A leucine on a helix of UbiE, the ubiquinone/menaquinone biosynthesis C-methyltransferase from Bacteroidota, sits at the centre of this site, with a second leucine beside it and a pair of glutamates one turn away. The binder is a 118-residue nanobody. All structures and outcomes here are computed rather than measured, and real binding may differ.

Target sequence: MTDHFAHRAADWDQPSKIKMTDKFVEELLLNLNLKSDWKALEIGAGTGLVGLKLLPSLKAVVFEDTSPAMLEVLKSKLKGDELVELVQGEIFEYQKQDIDLVFSCMAFHHIPDLDKALSHLASVTKKNAYVVIGDLIEEDGSFHRFEPIPHKGFNLKALSGKFKTAGFEVKNAYIYDTLERERIEGKISAYEQFILIAQKI

Starting binder: QVQLVESGGGLVRPGGSLRLSCAASGSMSRFIVVGWYRQAPGKQRELVARISSELNTNYADSVKGRFTISRDNAKNAVYLQMNSLKPEDTAVYYCNALELLDYVLEYWGQGTQVTVSS

The two are predicted to dock like this:
């Protein structure tokens, strides 16, 4: 099994990655009042740029990622007394119905079957739990340099419909940031990021 | 040492208006989210409104359409315009601010009383 992120994990925490994920944290905190008795699940935790910043405001965090190298970097940042669970694998590896908050930044577009994923999230969340997704608005494929990827971002109305079908009420959804990146030689392209906040009915 | 200072509270008749302000001892720009909470006697503290550094807002359902949160960079302050006030809006109103360093830090003001009464 090849970890495609193994060689990138040590250098993942570049200023641009930190700045991008900090904006997601800002918008999450605008929309939610975190409670110290909440248990959270992070989809695509990476090196912990989002979840480790939120952890002191929560009871516990389950960090999910398919990359063992990314999770090893995240683990190296822990002091050892935190209530943390590391889950190497897809979201389906977590199966307890005890989650108060799900959050994910720039990972949801890697999940091929969104209907199955959302049904699974409904099965692991408590009544009134929140799901917060930060990701790309639909683009032409250039963000990943036209390499195969399950989703080239999302249409917010269509994604909101999928959440509703899966038993969530969408509380808010809006574009919060624009990434400027050179993904095509000689061209700076703009990529919009949205945040979607949903609550389990 | 960060200090948040609220002002603008007072006594007002039902249907009236008040404008609360929150200022920080340093620059308000250091905070990623600033907002207002309120606590009536015998009740839990509850969210009223929040504003991000990008000027996005979030309101409690009970105040939507009546209250407006805003940020004034020239005055280094955040405001809560409270219109169409009701007796149930009576509470101590607290400024709250979040700073993002290695983790989220939370700061509270000491509060300002708002009383809506005949």
């Amino acid at each position: 099994m090849t970890d495609h992120f193994a060689h990138r994990a040590a250098d993942w925490d570049q200023p641009s990655k930190i700045k991008m994920t900090d904006k997601f944290v800002e918008e999450l905190l605008l929309n939610l009042n975190l409670k110290s008795d909440w248990k959270a699940l992070e989809i695509g935790a990476g090196t912990g740029l989002v979840g480790l910043k939120l952890l002191p405001s929560l009871k516990a965090v389950v960090f999910e990622d398919t990359s063992p190298a990314m999770l090893e970097v995240l683990k190296s940042k822990l002091k050892g007394d935190e209530l943390v669970e590391l889950v190497q694998g897809e979201i389906f590896e977590y199966q307890k119905q005890d989650i108060d908050l799900v959050f994910s930044c720039m990972a949801f577009h890697h999940i091929p079957d969104l209907d199955k994923a959302l049904s699974h999230l409904a099965s692991v969340t408590k009544k009134n739990a929140y799901v917060v997704i930060g990701d790309l608005i639909e683009e032409d494929g250039s963000f990943h340099r036209f390499e195969p990827i399950p989703h080239k971002g999302f249409n917010l109305k269509a994604l909101s419909g999928k959440f509703k079908t899966a038993g969530f009420e969408v509380k808010n959804a809006y574009i919060y940031d624009t990434l400027e990146r050179e993904r095509i030689e000689g061209k700076i392209s703009a990529y919009e990021q949205f945040i979607l906040i949903a609550q389990k009915i | 040492q960060v200090q948040l200072v609220e002002s603008g509270g007072g006594l007002v008749r039902p249907g009236g208006s008040l404008r609360l302000s929150c200022a920080a001892s340093g620059s308000m720009s250091r905070f990623i989210v600033v907002g207002w909470y309120r606590q009536a006697p015998g009740k839990q503290r509850e969210l009223v409104a929040r504003i991000s550094s990008e000027l996005n807002t979030n309101y409690a359902d009970s105040v939507k359409g009546r209250f407006t949160i805003s940020r004034d960079n020239a005055k280094n302050a955040v405001y809560l315009q409270m219109n169409s006030l009701k007796p149930e809006d009576t509470a101590v109103y607290y400024c709250n601010a979040l700073e993002l360093l290695d983790y989220v830090l939370e700061y509270w003001g000491q509060g300002t009383q708002v009383t809506v009464s005949s």

Numbering runs sequentially along each chain, not by an antibody scheme. At the start, the binder's CDR1 and CDR2 cover that central leucine, target L30, and its neighbours E26, E27 and L29, while CDR3 reaches from L29 to target K53 and P56. Each design is built on the baseline, the best design so far.

## Design 1: Y103W and V104W

In the binder's CDR3, Y103 rests on target K53 and P56, while V104 touches L29 and shares a backbone hydrogen bond with K53. Swapping in tryptophan at both is predicted to leave a weaker binder. No reliable bound arrangement emerges, so crowding by the larger rings is only a guess. Neither swap is kept.

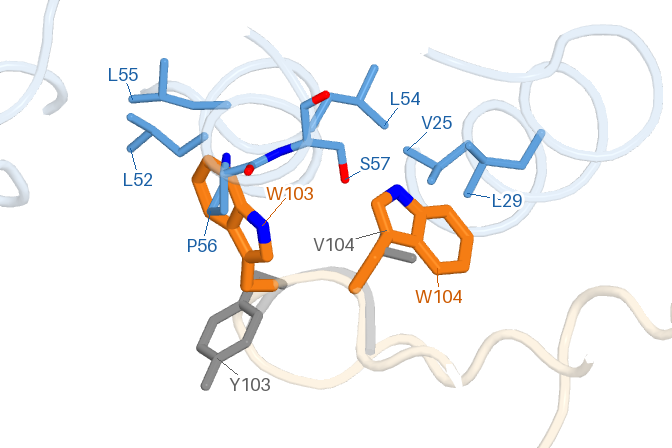
Y103W and V104W overlaid on the earlier pose near target L29 and P56, with old side chains gray, new ones orange and target residues blue. Here and below, any dashes link polar atoms that lie close in one sampled model; the text follows the consensus of the predictions, so the two can differ.

## Design 2: N56R and Y103F

Binder N56, in CDR2, hydrogen-bonds to target E27 and touches Y174; Y103 lies against K53 and P56. Following these swaps, the binder is expected to bind far more tightly, and both enter the baseline.

R56 forms a salt bridge with target E27, lies along L30, Y174 and Y176, and hydrogen-bonds to the Y176 backbone. F103 keeps the tyrosine's contacts, while binder S52 loses its bond to E27. Arginine's reach and charge plausibly help, though the swaps are not tested separately.

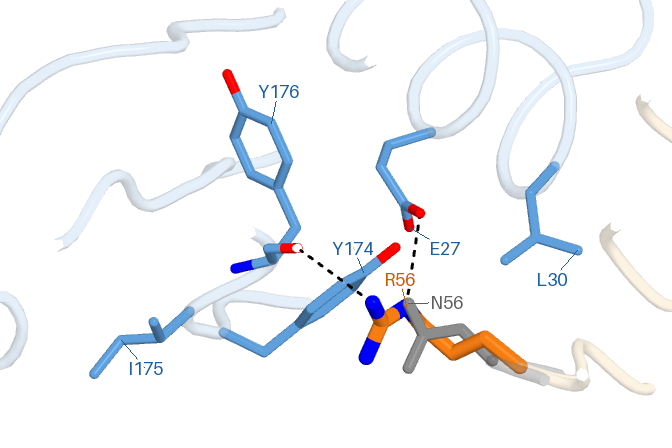
N56R beside target E27, L30, Y174 and Y176.

## Design 3: E54S and L101G

In this baseline, binder E54 in CDR2 only grazes target E26, as L101 in CDR3 does K53. For the serine and glycine variant, predicted affinity rises, and both swaps carry forward. The new residues make equally little contact, so the interface offers no direct explanation. Removing a negative charge near E26 may ease repulsion.

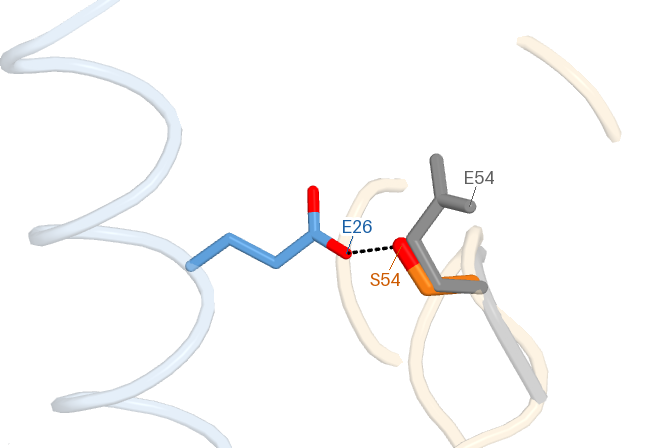
E54S next to target E26.

## Design 4: D102E and V104E

Binder D102 sits at the fringe of target K53, and V104 covers L29 while bonding to the K53 backbone. In the prediction, glutamate at both positions seems to hurt binding badly, so the baseline stands. The binder cannot be placed with confidence. Burying a charge against L29 is a likely cost, although D102E may contribute.

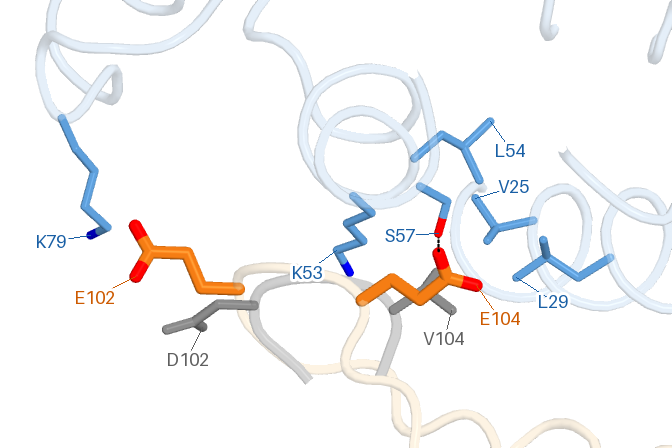
D102E and V104E near target L29, K53 and K79.

## Design 5: R50E and R56F

Binder R50, in CDR2, hydrogen-bonds to target N33 and the backbone of L29 and L32. R56 pairs with E27 and lies over L30, Y174 and Y176. Replacing them yields a binder modelled to grip far less firmly, and the swaps are dropped. There is no dependable complex to inspect, but losing both positive charges and adding an acid probably suits this oxygen-rich surface poorly.

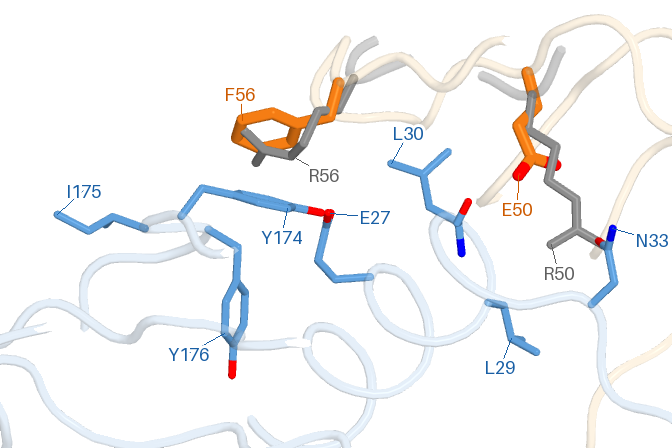
R50E and R56F with target E27, L29, L30, N33 and Y174.

## Design 6: G101D and F103E

Binder G101 hardly reaches target K53, whereas F103 leans on both K53 and P56. Computed binding by the doubly acidic variant trails that of the baseline, which stays.

E103 touches only P56, D101 remains peripheral, and the binder's framework residue Y37 loses target N33. Neither acid forms a salt bridge with K53, so the ring's packing is apparently given up for nothing.

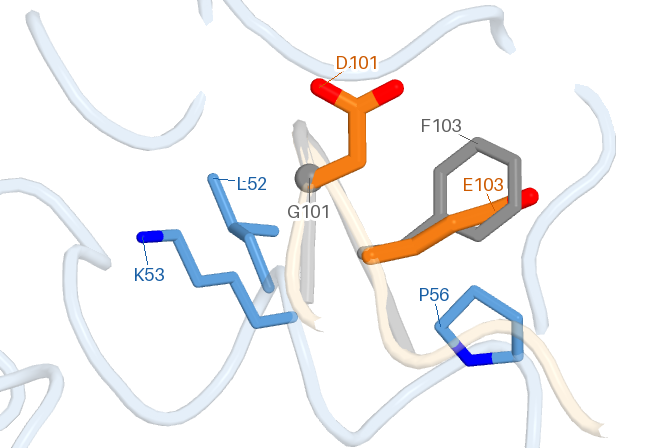
G101D and F103E near target K53 and P56.

## Design 7: S53D and V104T

Binder S53, in CDR2, hydrogen-bonds to target E26 through both side chain and backbone; V104 meets L29 and the K53 backbone. Swapping in aspartate and threonine is predicted to leave a much weaker binder, and neither is retained.

D53 loses the bonds and puts a like charge beside E26, while binder F103 slips off K53. T104 preserves valine's contacts and adds a bond to the K53 backbone, making repulsion at position 53 the likelier cause.

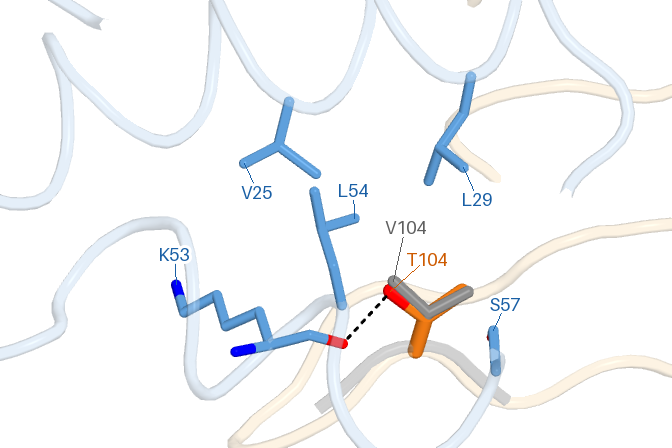
V104T among target L29, K53 and L54.

## Design 8: R56K and V104L

Binder R56 spans target E27, L30, Y174 and Y176, and V104 sits against L29. Following these conservative swaps, the binder is expected to bind far less tightly, leaving the baseline unchanged.

K56 keeps the E27 salt bridge but leaves both tyrosines, and binder V33 loses target L30. L104 has the same partners as valine. Charge alone may be insufficient at 56, and leucine's extra bulk may also shift the fit.

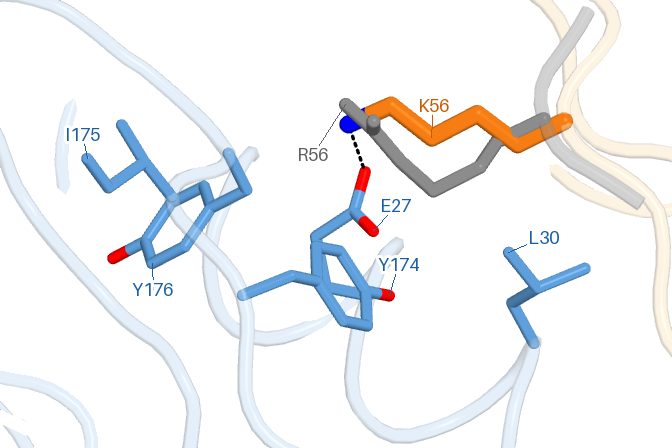
R56K with target E27, L30, Y174 and Y176.

## Design 9: R56K and G101A

Lysine again replaces binder R56, the partner of target E27, now alongside alanine for G101 at the edge of target K53. Predicted affinity for this variant falls, and both swaps are discarded.

Here K56 holds E27, L30 and Y174 and bonds to the Y176 backbone, while A101 stays marginal. Binder V33 again loses L30. Both lysine designs suggest a preference for arginine's broad, flat tip, though neither isolates it.

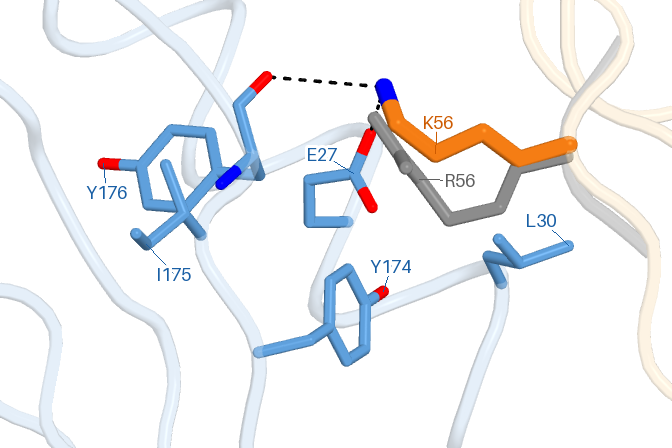
R56K facing target E27 and the Y174 to Y176 strand.

## Design 10: N58K and G101E

Binder N58, in CDR2, touches target L30 and hydrogen-bonds to its backbone; G101 merely brushes K53. As modelled, this pair seems to hurt binding and is not kept.

K58 shifts to target N31, E101 gains no real contact, and binder V33 and Y37 lose L30 and N33 respectively. Lysine may be too long to reproduce asparagine's close fit.

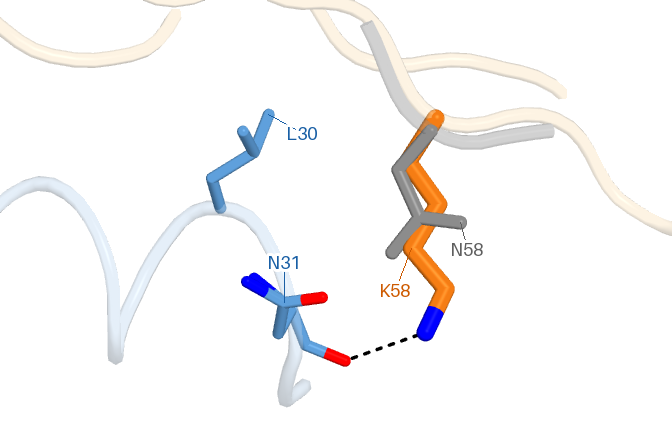
N58K beside target L30 and N31.

## Design 11: S52T and F103Y

Binder S52 nestles against target E26 and L30, and F103 against K53 and P56. Adding a methyl to the first and a hydroxyl to the second yields a binder predicted to grip less firmly, so the baseline holds.

Both keep their partners, and T52 gains a hydrogen bond to E26, but binder V33 and Y37 lose L30 and N33. The local contacts do not explain the result; a small shift in seating might.

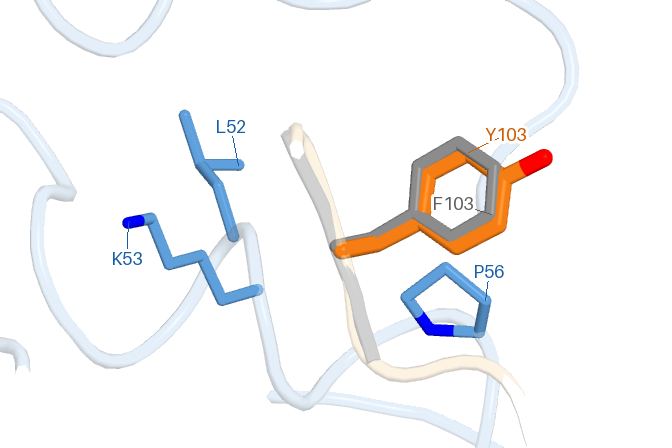
F103Y near target L52, K53 and P56.

## Design 12: F31L and L98Y

Binder F31, in CDR1, has no consistent contact with the target, while L98, in CDR3, touches target L29. Computed binding by this variant surpasses that of the baseline, and both swaps carry forward.

Y98 still covers L29 and adds hydrogen bonds to target N33 and the L34 backbone. Binder V33 gains contact with E26, and V104 with K53; R50 trades its L29 and L32 backbone bonds for N31, and L100 leaves V25. Tyrosine's nonpolar ring and polar tip seem suited to this helix-to-loop junction. Binder L31 makes no lasting contact, but an indirect contribution remains possible.

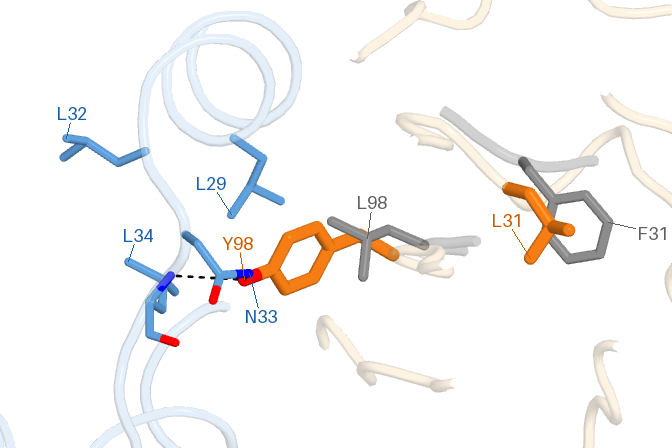
L98Y and F31L, with target L29, N33 and L34.

## Design 13: S52P and S53F

Binder S52 and S53 both hydrogen-bond to target E26, and S52 also touches L30. Swapping in proline and phenylalanine is expected to leave a far weaker binder, and the pair is dropped. No trustworthy placement results. Both hydroxyls that served E26 are gone, and proline may also distort the loop.

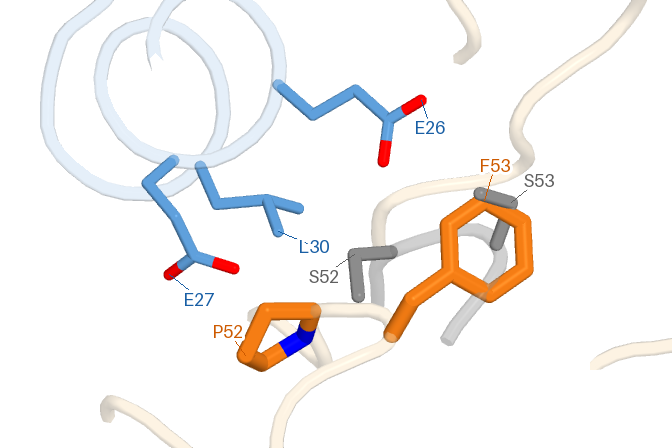
S52P and S53F near target E26, E27 and L30.

## Design 14: V33H and N58F

Binder V33, in CDR1, fits among target E26, L29 and L30, while N58 bonds to the L30 backbone. Following these swaps, the binder is predicted to bind much less tightly, so neither stays.

H33 hydrogen-bonds to the backbone of E26 and L30. F58 touches L30 without asparagine's bond, and among other rearrangements binder S54 loses a bond it makes to E26 in the baseline. Rings on both sides of L30 may crowd it.

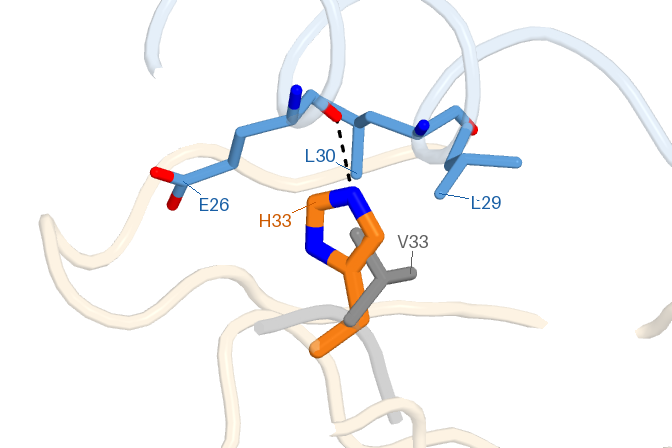
V33H among target E26, L29 and L30.

## Design 15: R56N and F103Y

These swaps restore starting residues. Binder R56 currently pairs with target E27, touches L30 and Y174, and bonds to the Y176 backbone, albeit near positively charged K23; F103 rests on P56. Modelled affinity for the reverted variant falls, and the baseline remains.

N56 offers only a hydrogen bond to E27, whereas Y103 still meets P56. That points to arginine's lost reach as the probable cause.

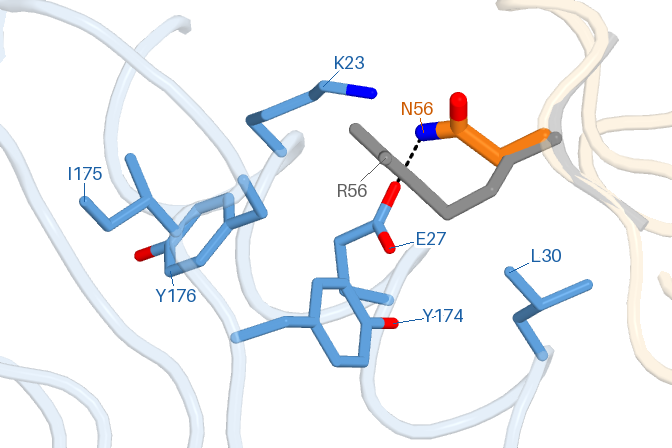
R56N with target K23, E27, L30, Y174 and Y176.

## Design 16: R56N and Y98L

Binder R56 links target E27 to the strand at Y176, and Y98 links L29 to N33 and L34. Returning both to their starting residues seems, by prediction, to hurt binding, and the swaps are set aside.

N56 bonds to E27 and touches Y174, while L98 keeps only L29. Binder S52 and S53 pick up bonds to E27 and K23, apparently too little to offset the lost salt bridge and tyrosine hydrogen bonds.

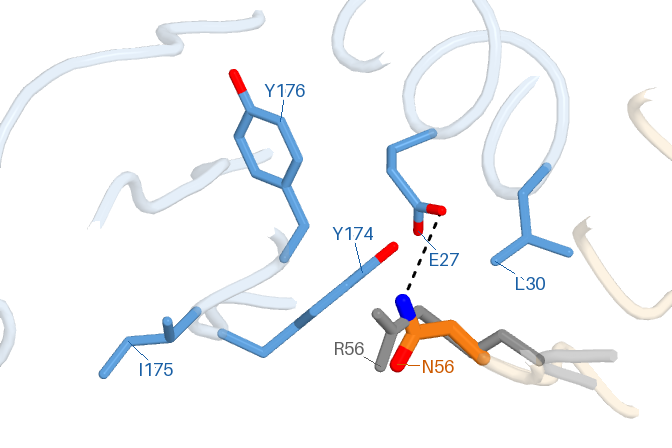
R56N beside target E27, L30 and Y174.

## Design 17: V33I and G101N

Binder V33 contacts target E26, L29 and L30, and G101 scarcely meets K53. Enlarging both yields a binder computed to grip less firmly, so the baseline is kept.

I33 has valine's partners and N101 remains peripheral. However, binder Y98 loses its bond to target L34, V104 loses L54, and R50 switches backbone partners. The added bulk may nudge CDR3 out of position.

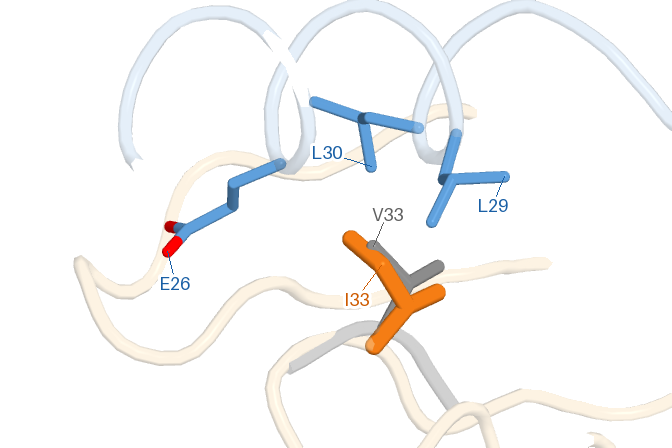
V33I against target E26, L29 and L30.

## Design 18: N58Y and L100F

Binder N58 holds the backbone of target L30, while L100, in CDR3, lies against D22 and K53. Predicted binding by this aromatic variant trails far behind that of the baseline, and neither swap is adopted.

F100 adds contact with target V25, but Y58 loses the L30 hydrogen bond, and binder R50 and V104 lose L32 and L54. Every replacement of N58 forfeits that bond, which suggests it matters, although each comes with another swap.

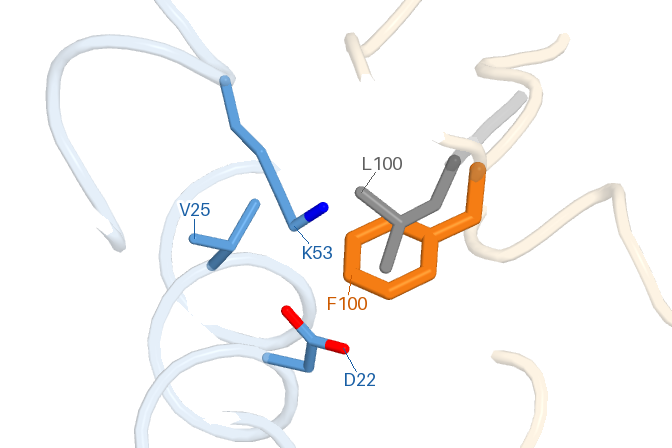
L100F near target D22, V25 and K53.

## What the predictions favor

The best overall is design 12, which carries F31L, E54S, N56R, L98Y, L101G and Y103F. It is predicted to bind far better than the starting nanobody, with a confidently modelled interface.

Final binder: QVQLVESGGGLVRPGGSLRLSCAASGSMSRLIVVGWYRQAPGKQRELVARISSSLRTNYADSVKGRFTISRDNAKNAVYLQMNSLKPEDTAVYYCNAYELGDFVLEYWGQGTQVTVSS

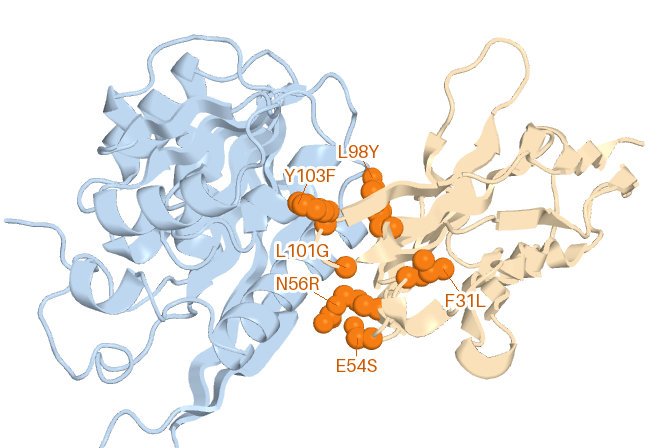
The whole final complex, with the target pale blue, the binder pale orange and side chains that differ from the start as orange spheres.

Because swaps come in pairs, preferences at single positions are inferences. Around target L29 and L30, the predictions favor compact valines at binder positions 33 and 104, with R50 and N58 bonding to the target backbone. Target E26 is best met by small, neutral hydrogen-bond donors, the serines at 52 to 54. Longer side chains suit the edges: arginine at 56 for target E27 and the Y174 to Y176 strand, tyrosine at 98 for N33 and L34, and phenylalanine at 103 for P56. No design that replaces glycine at 101 improves on it.

The predictions disfavor acids near target E26 or in place of binder R50, new acids in CDR3, extra bulk at 33, 52, 53, 58 or 104, and any tested substitute for R56, even lysine.